Substitutions in a minibinder against thioredoxin

The target was thioredoxin: MSKQIINATKENFETILNETEGLVLVDFWAEWCGPCKIIAPILEQAAEEGKVQVVKVDVDTEQEIAAKFGIRGIPTLMLFKKGIKVGTKIGALSKSNLDDFISENS

The starting minibinder was: MLRYIIEKEDGFYFLEKLDDDDDDDDDDDRDMLGLYFFEGVVFITLRVRGRKFSSEIKGMSVEAAIEKVIKILRDILGDDLEIIVREN

Backbone model:
Amino acid sequence: MSKQIINATKENFETILNETEGLVLVDFWAEWCGPCKIIAPILEQAAEEGKVQVVKVDVDTEQEIAAKFGIRGIPTLMLFKKGIKVGTKIGALSKSNLDDFISENS
Amino acid sequence: MLRYIIEKEDGFYFLEKLDDDDDDDDDDDRDMLGLYFFEGVVFITLRVRGRKFSSEIKGMSVEAAIEKVIKILRDILGDDLEIIVREN
Repeated sequence: MSKQIINATKENFETILNETEGLVLVDFWAEWCGPCKIIAPILEQAAEEGKVQVVKVDVDTEQEIAAKFGIRGIPTLMLFKKGIKVGTKIGALSKSNLDDFISENS
Repeated sequence: MLRYIIEKEDGFYFLEKLDDDDDDDDDDDRDMLGLYFFEGVVFITLRVRGRKFSSEIKGMSVEAAIEKVIKILRDILGDDLEIIVREN
């Protein structure tokens, strides 16, 4: 079943991580980031497949979240299960790379 | 003199600032660099002192891309700048 992508803020990010059933895939991104735009359609596809809840965090507007998670480069993907980080992937990737990342850390 | 490291971790180059001058304004230190190669393309994403740069270049070596980043950093930060490239 399709899941809508959530644009998180400081006010709801922790709640999303802790209260979402199943996997949460967090995308740390910025508007000026070319590879972030390249992977955006891949994230939309993953959300439509419904295997993960996709959550986007804009590192320009949500700098405190980015700092808390030690974001040093973008895009950065983090996978969470019941509020616990189970994997990190940095940089552009293919849909196949994303599927592997999700399956290997599920 | 400002000092930065471009440090490689798992095929991805990051930027780290060295030698704080006892300044406690860490919240302003949101500099970031991503430099890496993926499927024939060198990707560069850089934010330093609020200046933002993103580039996707076919046919460029990682070594040439590092030199490009160093030149951009000197343009933004000035010539009194030491940059160390560290492969970990």

All structures and effects described here were computed, and none was measured by experiment.

Candidate 1 was F43W, in the binder's fourth strand, where phenylalanine packed against target residues P35, I38 and A92. Predicted binding was weaker, and the starting design remained the incumbent. Tryptophan kept P35 and I38 but lost A92. Its larger, rigid ring system may have fitted this nonpolar patch less well.

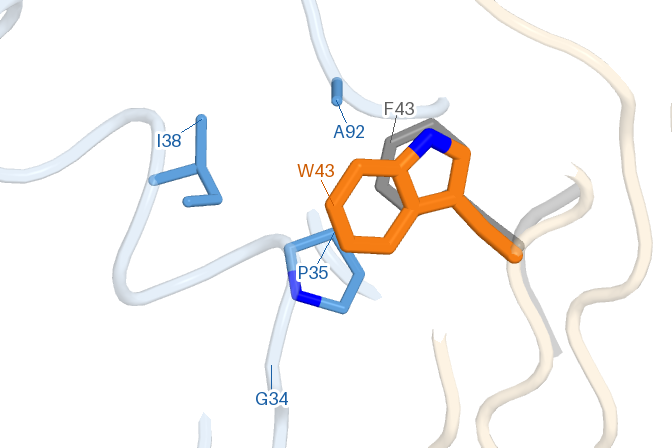
F43W near target P35, I38 and A92, with the old side chain in gray, the new one in orange and target residues in blue. The close-ups each come from a single predicted structure, whose polar contacts are dashed; the text follows the consensus of the predictions, so the two can differ.

Candidate 2, F38H, changed a third-strand phenylalanine that lay against A92 and L93 of a target loop. Predicted affinity fell, and the substitution was dropped. Histidine reached the same residues, so the likely cost was in the character of the contact: a smaller, more polar ring is a poorer partner for alanine and leucine.

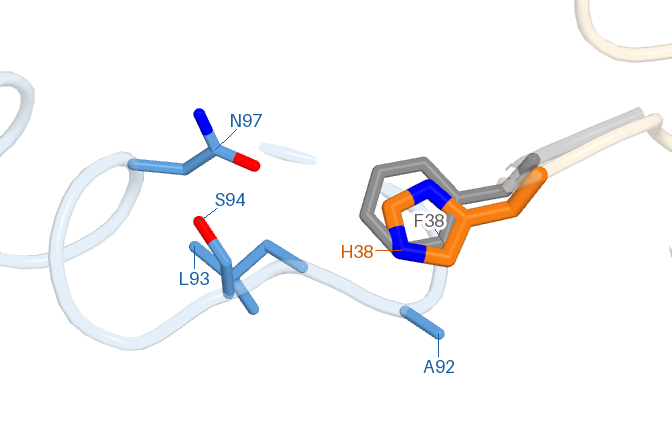
F38H beside target A92 and L93.

Candidate 3 was R47I. This fourth-strand arginine packed on target W32 and formed a salt bridge with target D60. Predicted binding was about the same, so the incumbent stayed. Isoleucine still packed on W32, but the salt bridge was gone, as was a backbone hydrogen bond between binder L33 and target R72. The charge pair apparently added little, perhaps because water competes well for such groups.

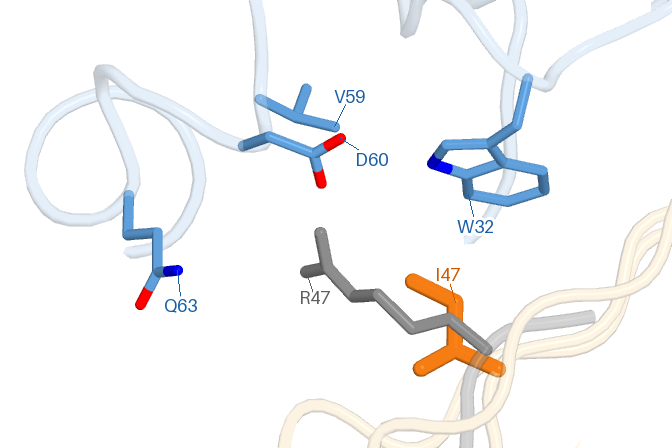
R47I with target W32, V59 and D60.

In candidate 4, T45A shortened a fourth-strand threonine that packed on target P35 and hydrogen-bonded to the backbone of target I74. Predicted affinity fell sharply, and threonine was retained. Alanine only grazed target W32, C33 and I74. Binder M32 also lost its packing on target I74, and binder S54 its packing on target W32. Threonine probably mattered because it offered both a hydroxyl for the backbone and a methyl group for close packing, though this substitution could not separate those roles.

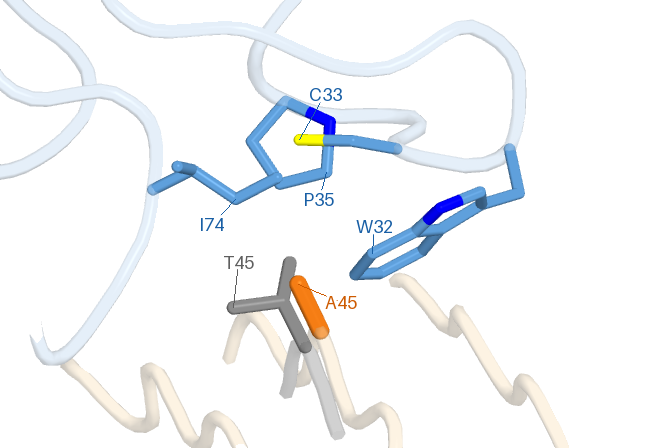
T45A among target W32, C33, P35 and I74.

Candidate 5 was F43M, again replacing the phenylalanine that touched target P35, I38 and A92. Predicted binding was stronger, and this design became the incumbent. Methionine packed on P35 and I38 without A92, just as tryptophan had, so the contacts alone did not explain their opposite outcomes. A slender, flexible nonpolar chain may have settled against the patch more easily than either aromatic ring.

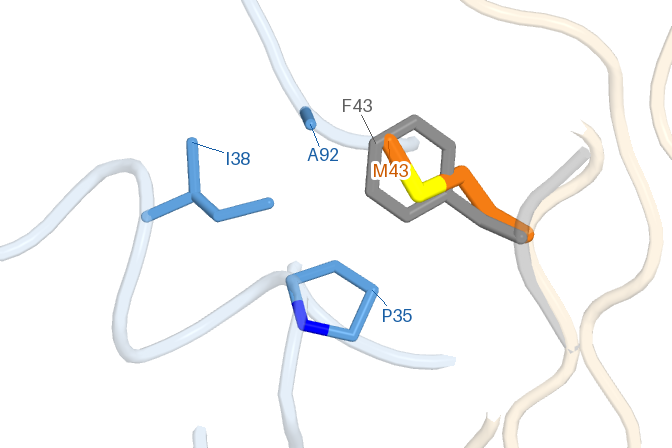
F43M near target P35, I38 and A92.

Candidate 6 added E16N to the F43M incumbent. This second-strand glutamate had formed a salt bridge with target R72 in the starting model, but only brushed it in the incumbent. Predicted affinity was essentially unchanged, and the substitution was not adopted. Asparagine also made only glancing contact with R72, suggesting that little had depended on the negative charge.

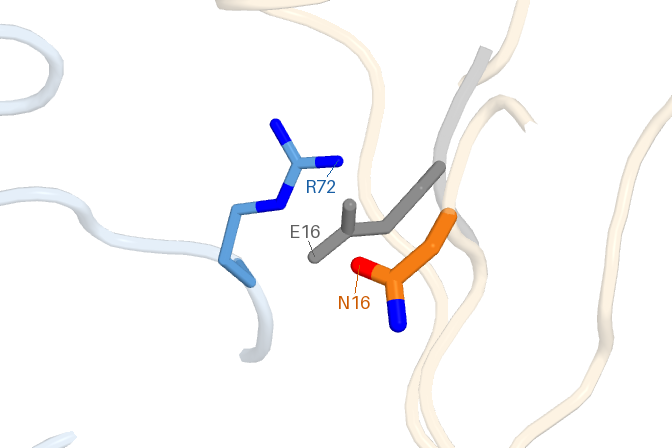
E16N and target R72.

Candidate 7, E16D, kept that charge while shortening the side chain that brushed target R72. There was no appreciable change in predicted binding, and the incumbent stood. Aspartate made no persistent contact with the target. Together with the asparagine result, this implied that binder position 16 was peripheral.

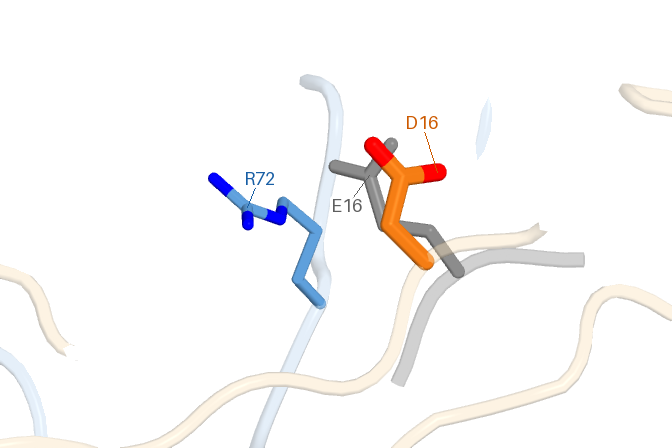
E16D and target R72.

Candidate 8 was R47D. In the incumbent, the arginine packed on target W32, hydrogen-bonded to the backbone of target V59 and paired with target D60. Predicted affinity held roughly level, and arginine stayed. Aspartate still packed on W32 but lost the polar interactions and put a like charge near D60, while binder M32 lost its packing on target I74. The contacts did not explain why this was tolerated. Every residue tried at position 47 touched W32, which may have mattered more than charge.

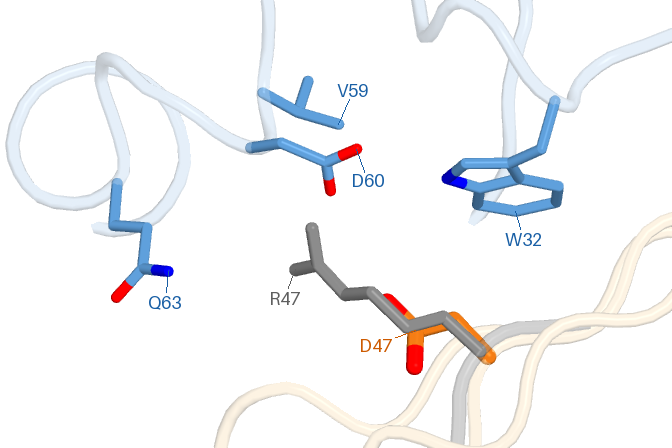
R47D with target W32, V59 and D60.

Candidate 9 tested F38H in the F43M background, where the phenylalanine still packed on target A92 and L93. Predicted binding was again weaker, and the candidate was set aside. Histidine kept that packing and this time also hydrogen-bonded to the A92 backbone. The added bond apparently did not repay the loss of a fully nonpolar ring.

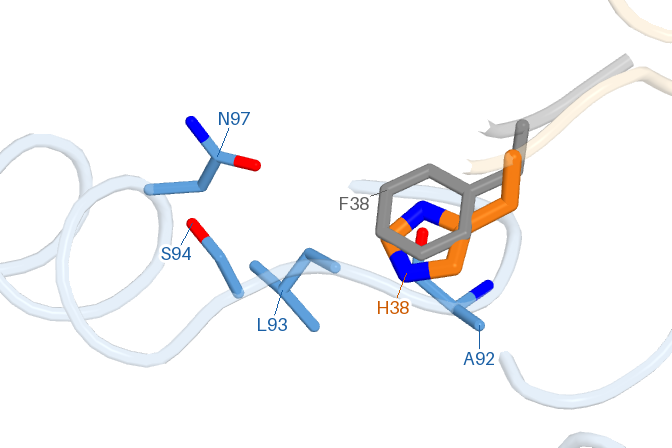
F38H in the F43M background, beside target A92 and L93.

Candidate 10 made the substitution K58P in a binder loop, at a lysine with no sustained target contact. It left predicted affinity about where it was and was not carried forward. Proline made no lasting contact either. The loop seemed to accept its restricted backbone without consequence for the interface.

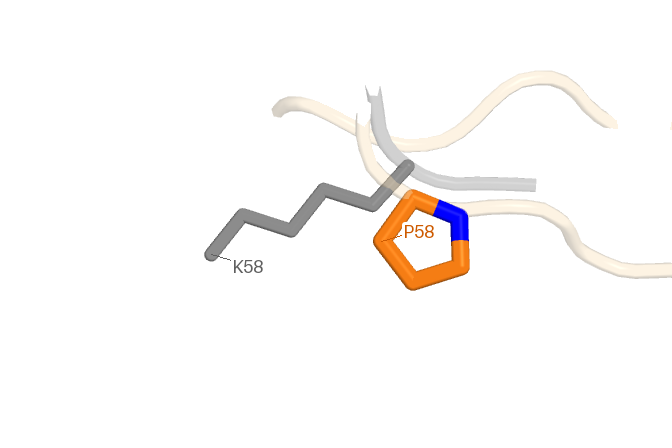
K58P, with no target residue close enough to be drawn.

Candidate 11 was L46N, at a fourth-strand leucine that only grazed target W32. Predicted binding was much weaker, so the incumbent was kept. Asparagine grazed W32 too, and binder M32 shifted its packing from target I74 to I71. These small changes did not account for so large a loss. Side chains alternate between the faces of a strand, so L46 probably pointed into the binder's core, where a polar amide could have unsettled the strand that presents T45.

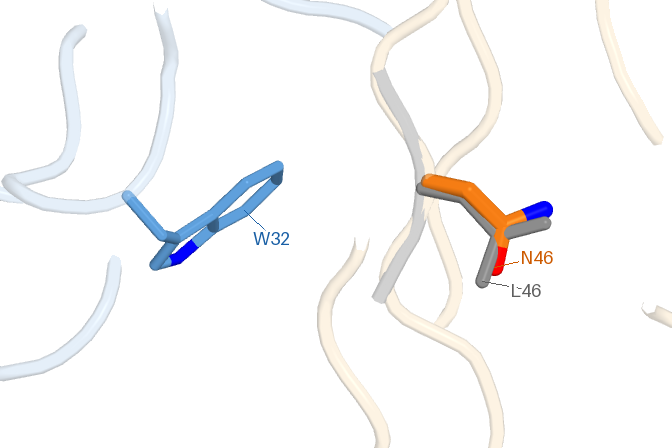
L46N near target W32.

In candidate 12, K52R replaced a fifth-strand lysine that packed on target W32 and formed a salt bridge with target D60. Predicted affinity scarcely moved, and lysine was retained. Arginine reproduced both interactions. Either residue offers a long aliphatic stem for the tryptophan and a positive tip for the aspartate, which probably made them interchangeable.

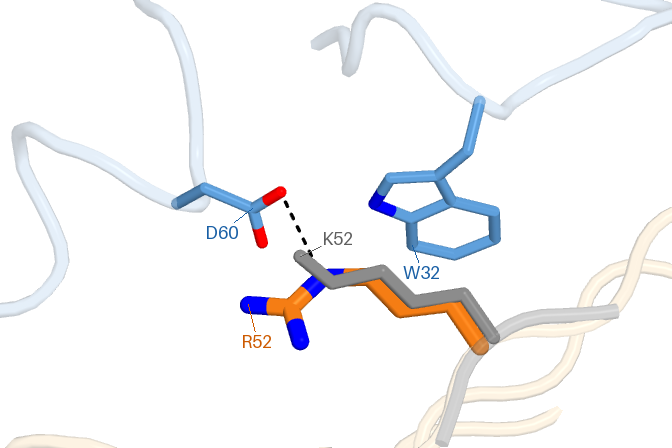
K52R with target W32 and D60.

Candidate 13, F53V, shrank a fifth-strand phenylalanine that had only marginal contact with target W32. Predicted binding was comparable to that of the incumbent, which stayed in place. Valine was similarly marginal, while binder M43 lost its packing on target I38 and binder E56 its packing on target G34. Unlike asparagine at position 46, valine is nonpolar and well suited to strands, so it may have preserved the fold adequately.

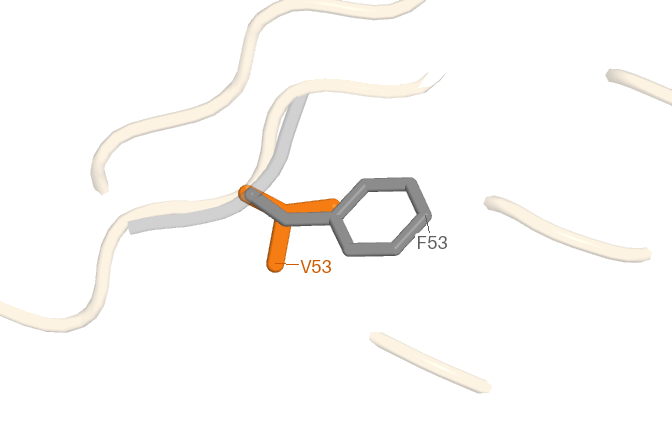
F53V, with no target residue near enough to be shown.

Candidate 14 was E9R, reversing the charge of a first-strand glutamate that formed a salt bridge with target R72. Predicted affinity showed no real change, and the substitution was not kept. The new arginine sat near the like charge of R72, and binder M32 gained packing on target I71. Long, flexible side chains can let water screen their charges, which may explain why neither attraction nor repulsion counted for much here.

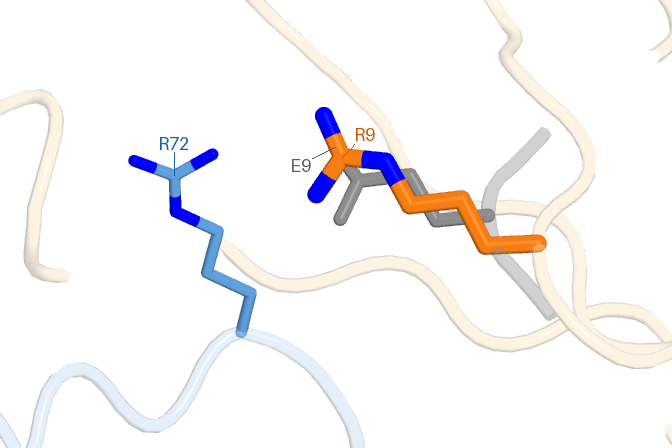
E9R and target R72.

Candidate 15, F38Q, put an amide in place of the ring that rested on target A92 and L93. The fall in predicted affinity was large, and phenylalanine stayed. Glutamine touched A92 but no longer packed on L93. New packing of binder M32 on target I71 and binder Y36 on target P35 did not compensate. Histidine had kept the L93 contact and cost less, which suggested that this position needed a broad, nonpolar face reaching the leucine.

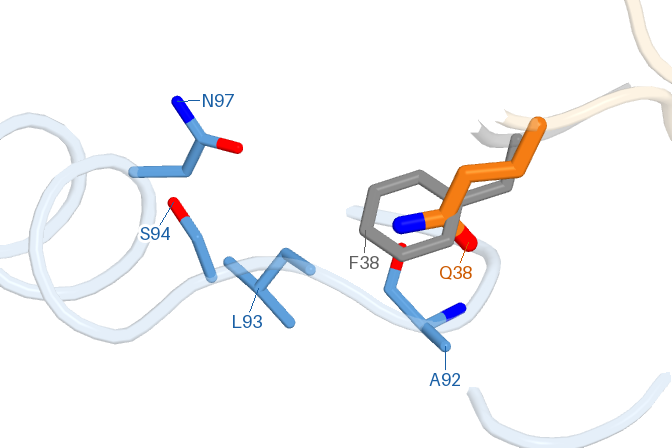
F38Q beside target A92 and L93.

Candidate 16 was G34L, at a glycine in the binder's third strand that had no stable target contact. Predicted affinity rose, and the design carrying F43M+G34L became the incumbent. Leucine packed on target G73 and I90, and binder T45 gained packing on target W32 and C33. The new side chain probably filled space that glycine had left empty, burying nonpolar surface and perhaps seating the neighbouring strand more closely.

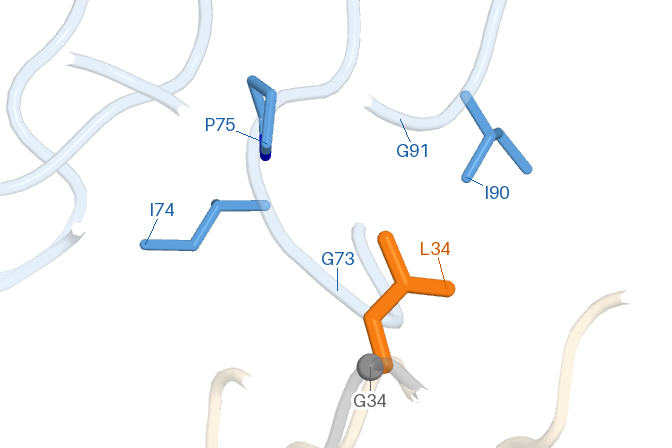
G34L among target G73, I74, P75, I90 and G91.

Candidate 17 added F12K to that incumbent, replacing a second-strand phenylalanine that packed on target I90. Predicted binding was neither clearly stronger nor weaker, and the incumbent stood. Lysine also packed on I90, presumably through its aliphatic stem. Binder M32 gained packing on target R72, and binder L33 formed a backbone hydrogen bond with the same residue. An aromatic ring did not appear essential here.

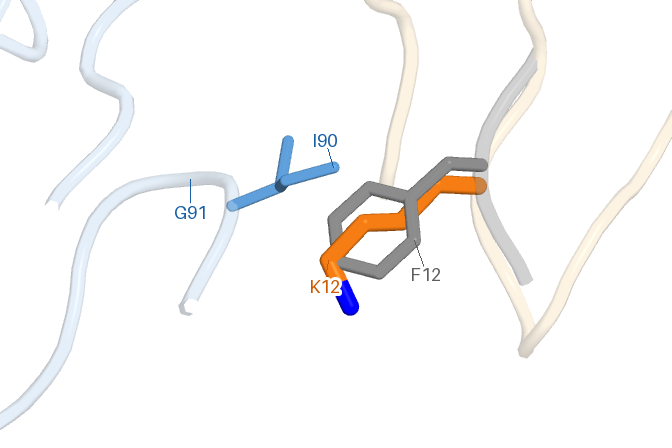
F12K near target I90 and G91.

The best design overall carried F43M+G34L. Its predicted binding was much stronger than that of the starting design, and its interface was modelled with confidence. Its sequence was: MLRYIIEKEDGFYFLEKLDDDDDDDDDDDRDMLLLYFFEGVVMITLRVRGRKFSSEIKGMSVEAAIEKVIKILRDILGDDLEIIVREN

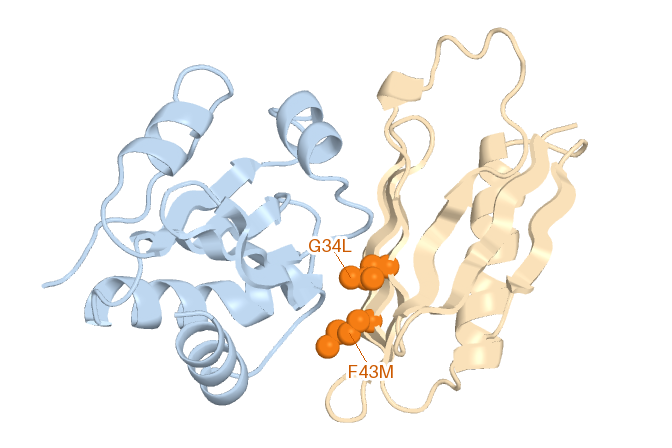
The final complex, with the target in pale blue, the binder in pale orange and the side chains that differ from the start as orange spheres.

Overall, the predictions favored a binder whose strands covered thioredoxin's nonpolar patches with well-fitted side chains. They favored threonine at binder position 45, hydrogen-bonded to the target I74 backbone and packed against target W32, C33 and P35. At position 38 they favored phenylalanine over more polar residues for covering target A92 and L93. Flexible methionine was preferred to aromatic rings at position 43, against target P35 and I38, and leucine to glycine at position 34, against target G73 and I90. Leucine at position 46 also mattered, probably as support for the fold. Binder F14, M32, Y36 and S54 contributed further contacts, but their preferences were not tested.

The substitutions to avoid, on these predictions, were those that stripped position 45 of its hydroxyl and bulk, made position 38 or 46 polar, or enlarged position 43. Charge pairing with target D60 and R72 offered little leverage, since individual substitutions at binder positions 9, 16 and 47 could remove or even reverse a charge with little effect on predicted affinity.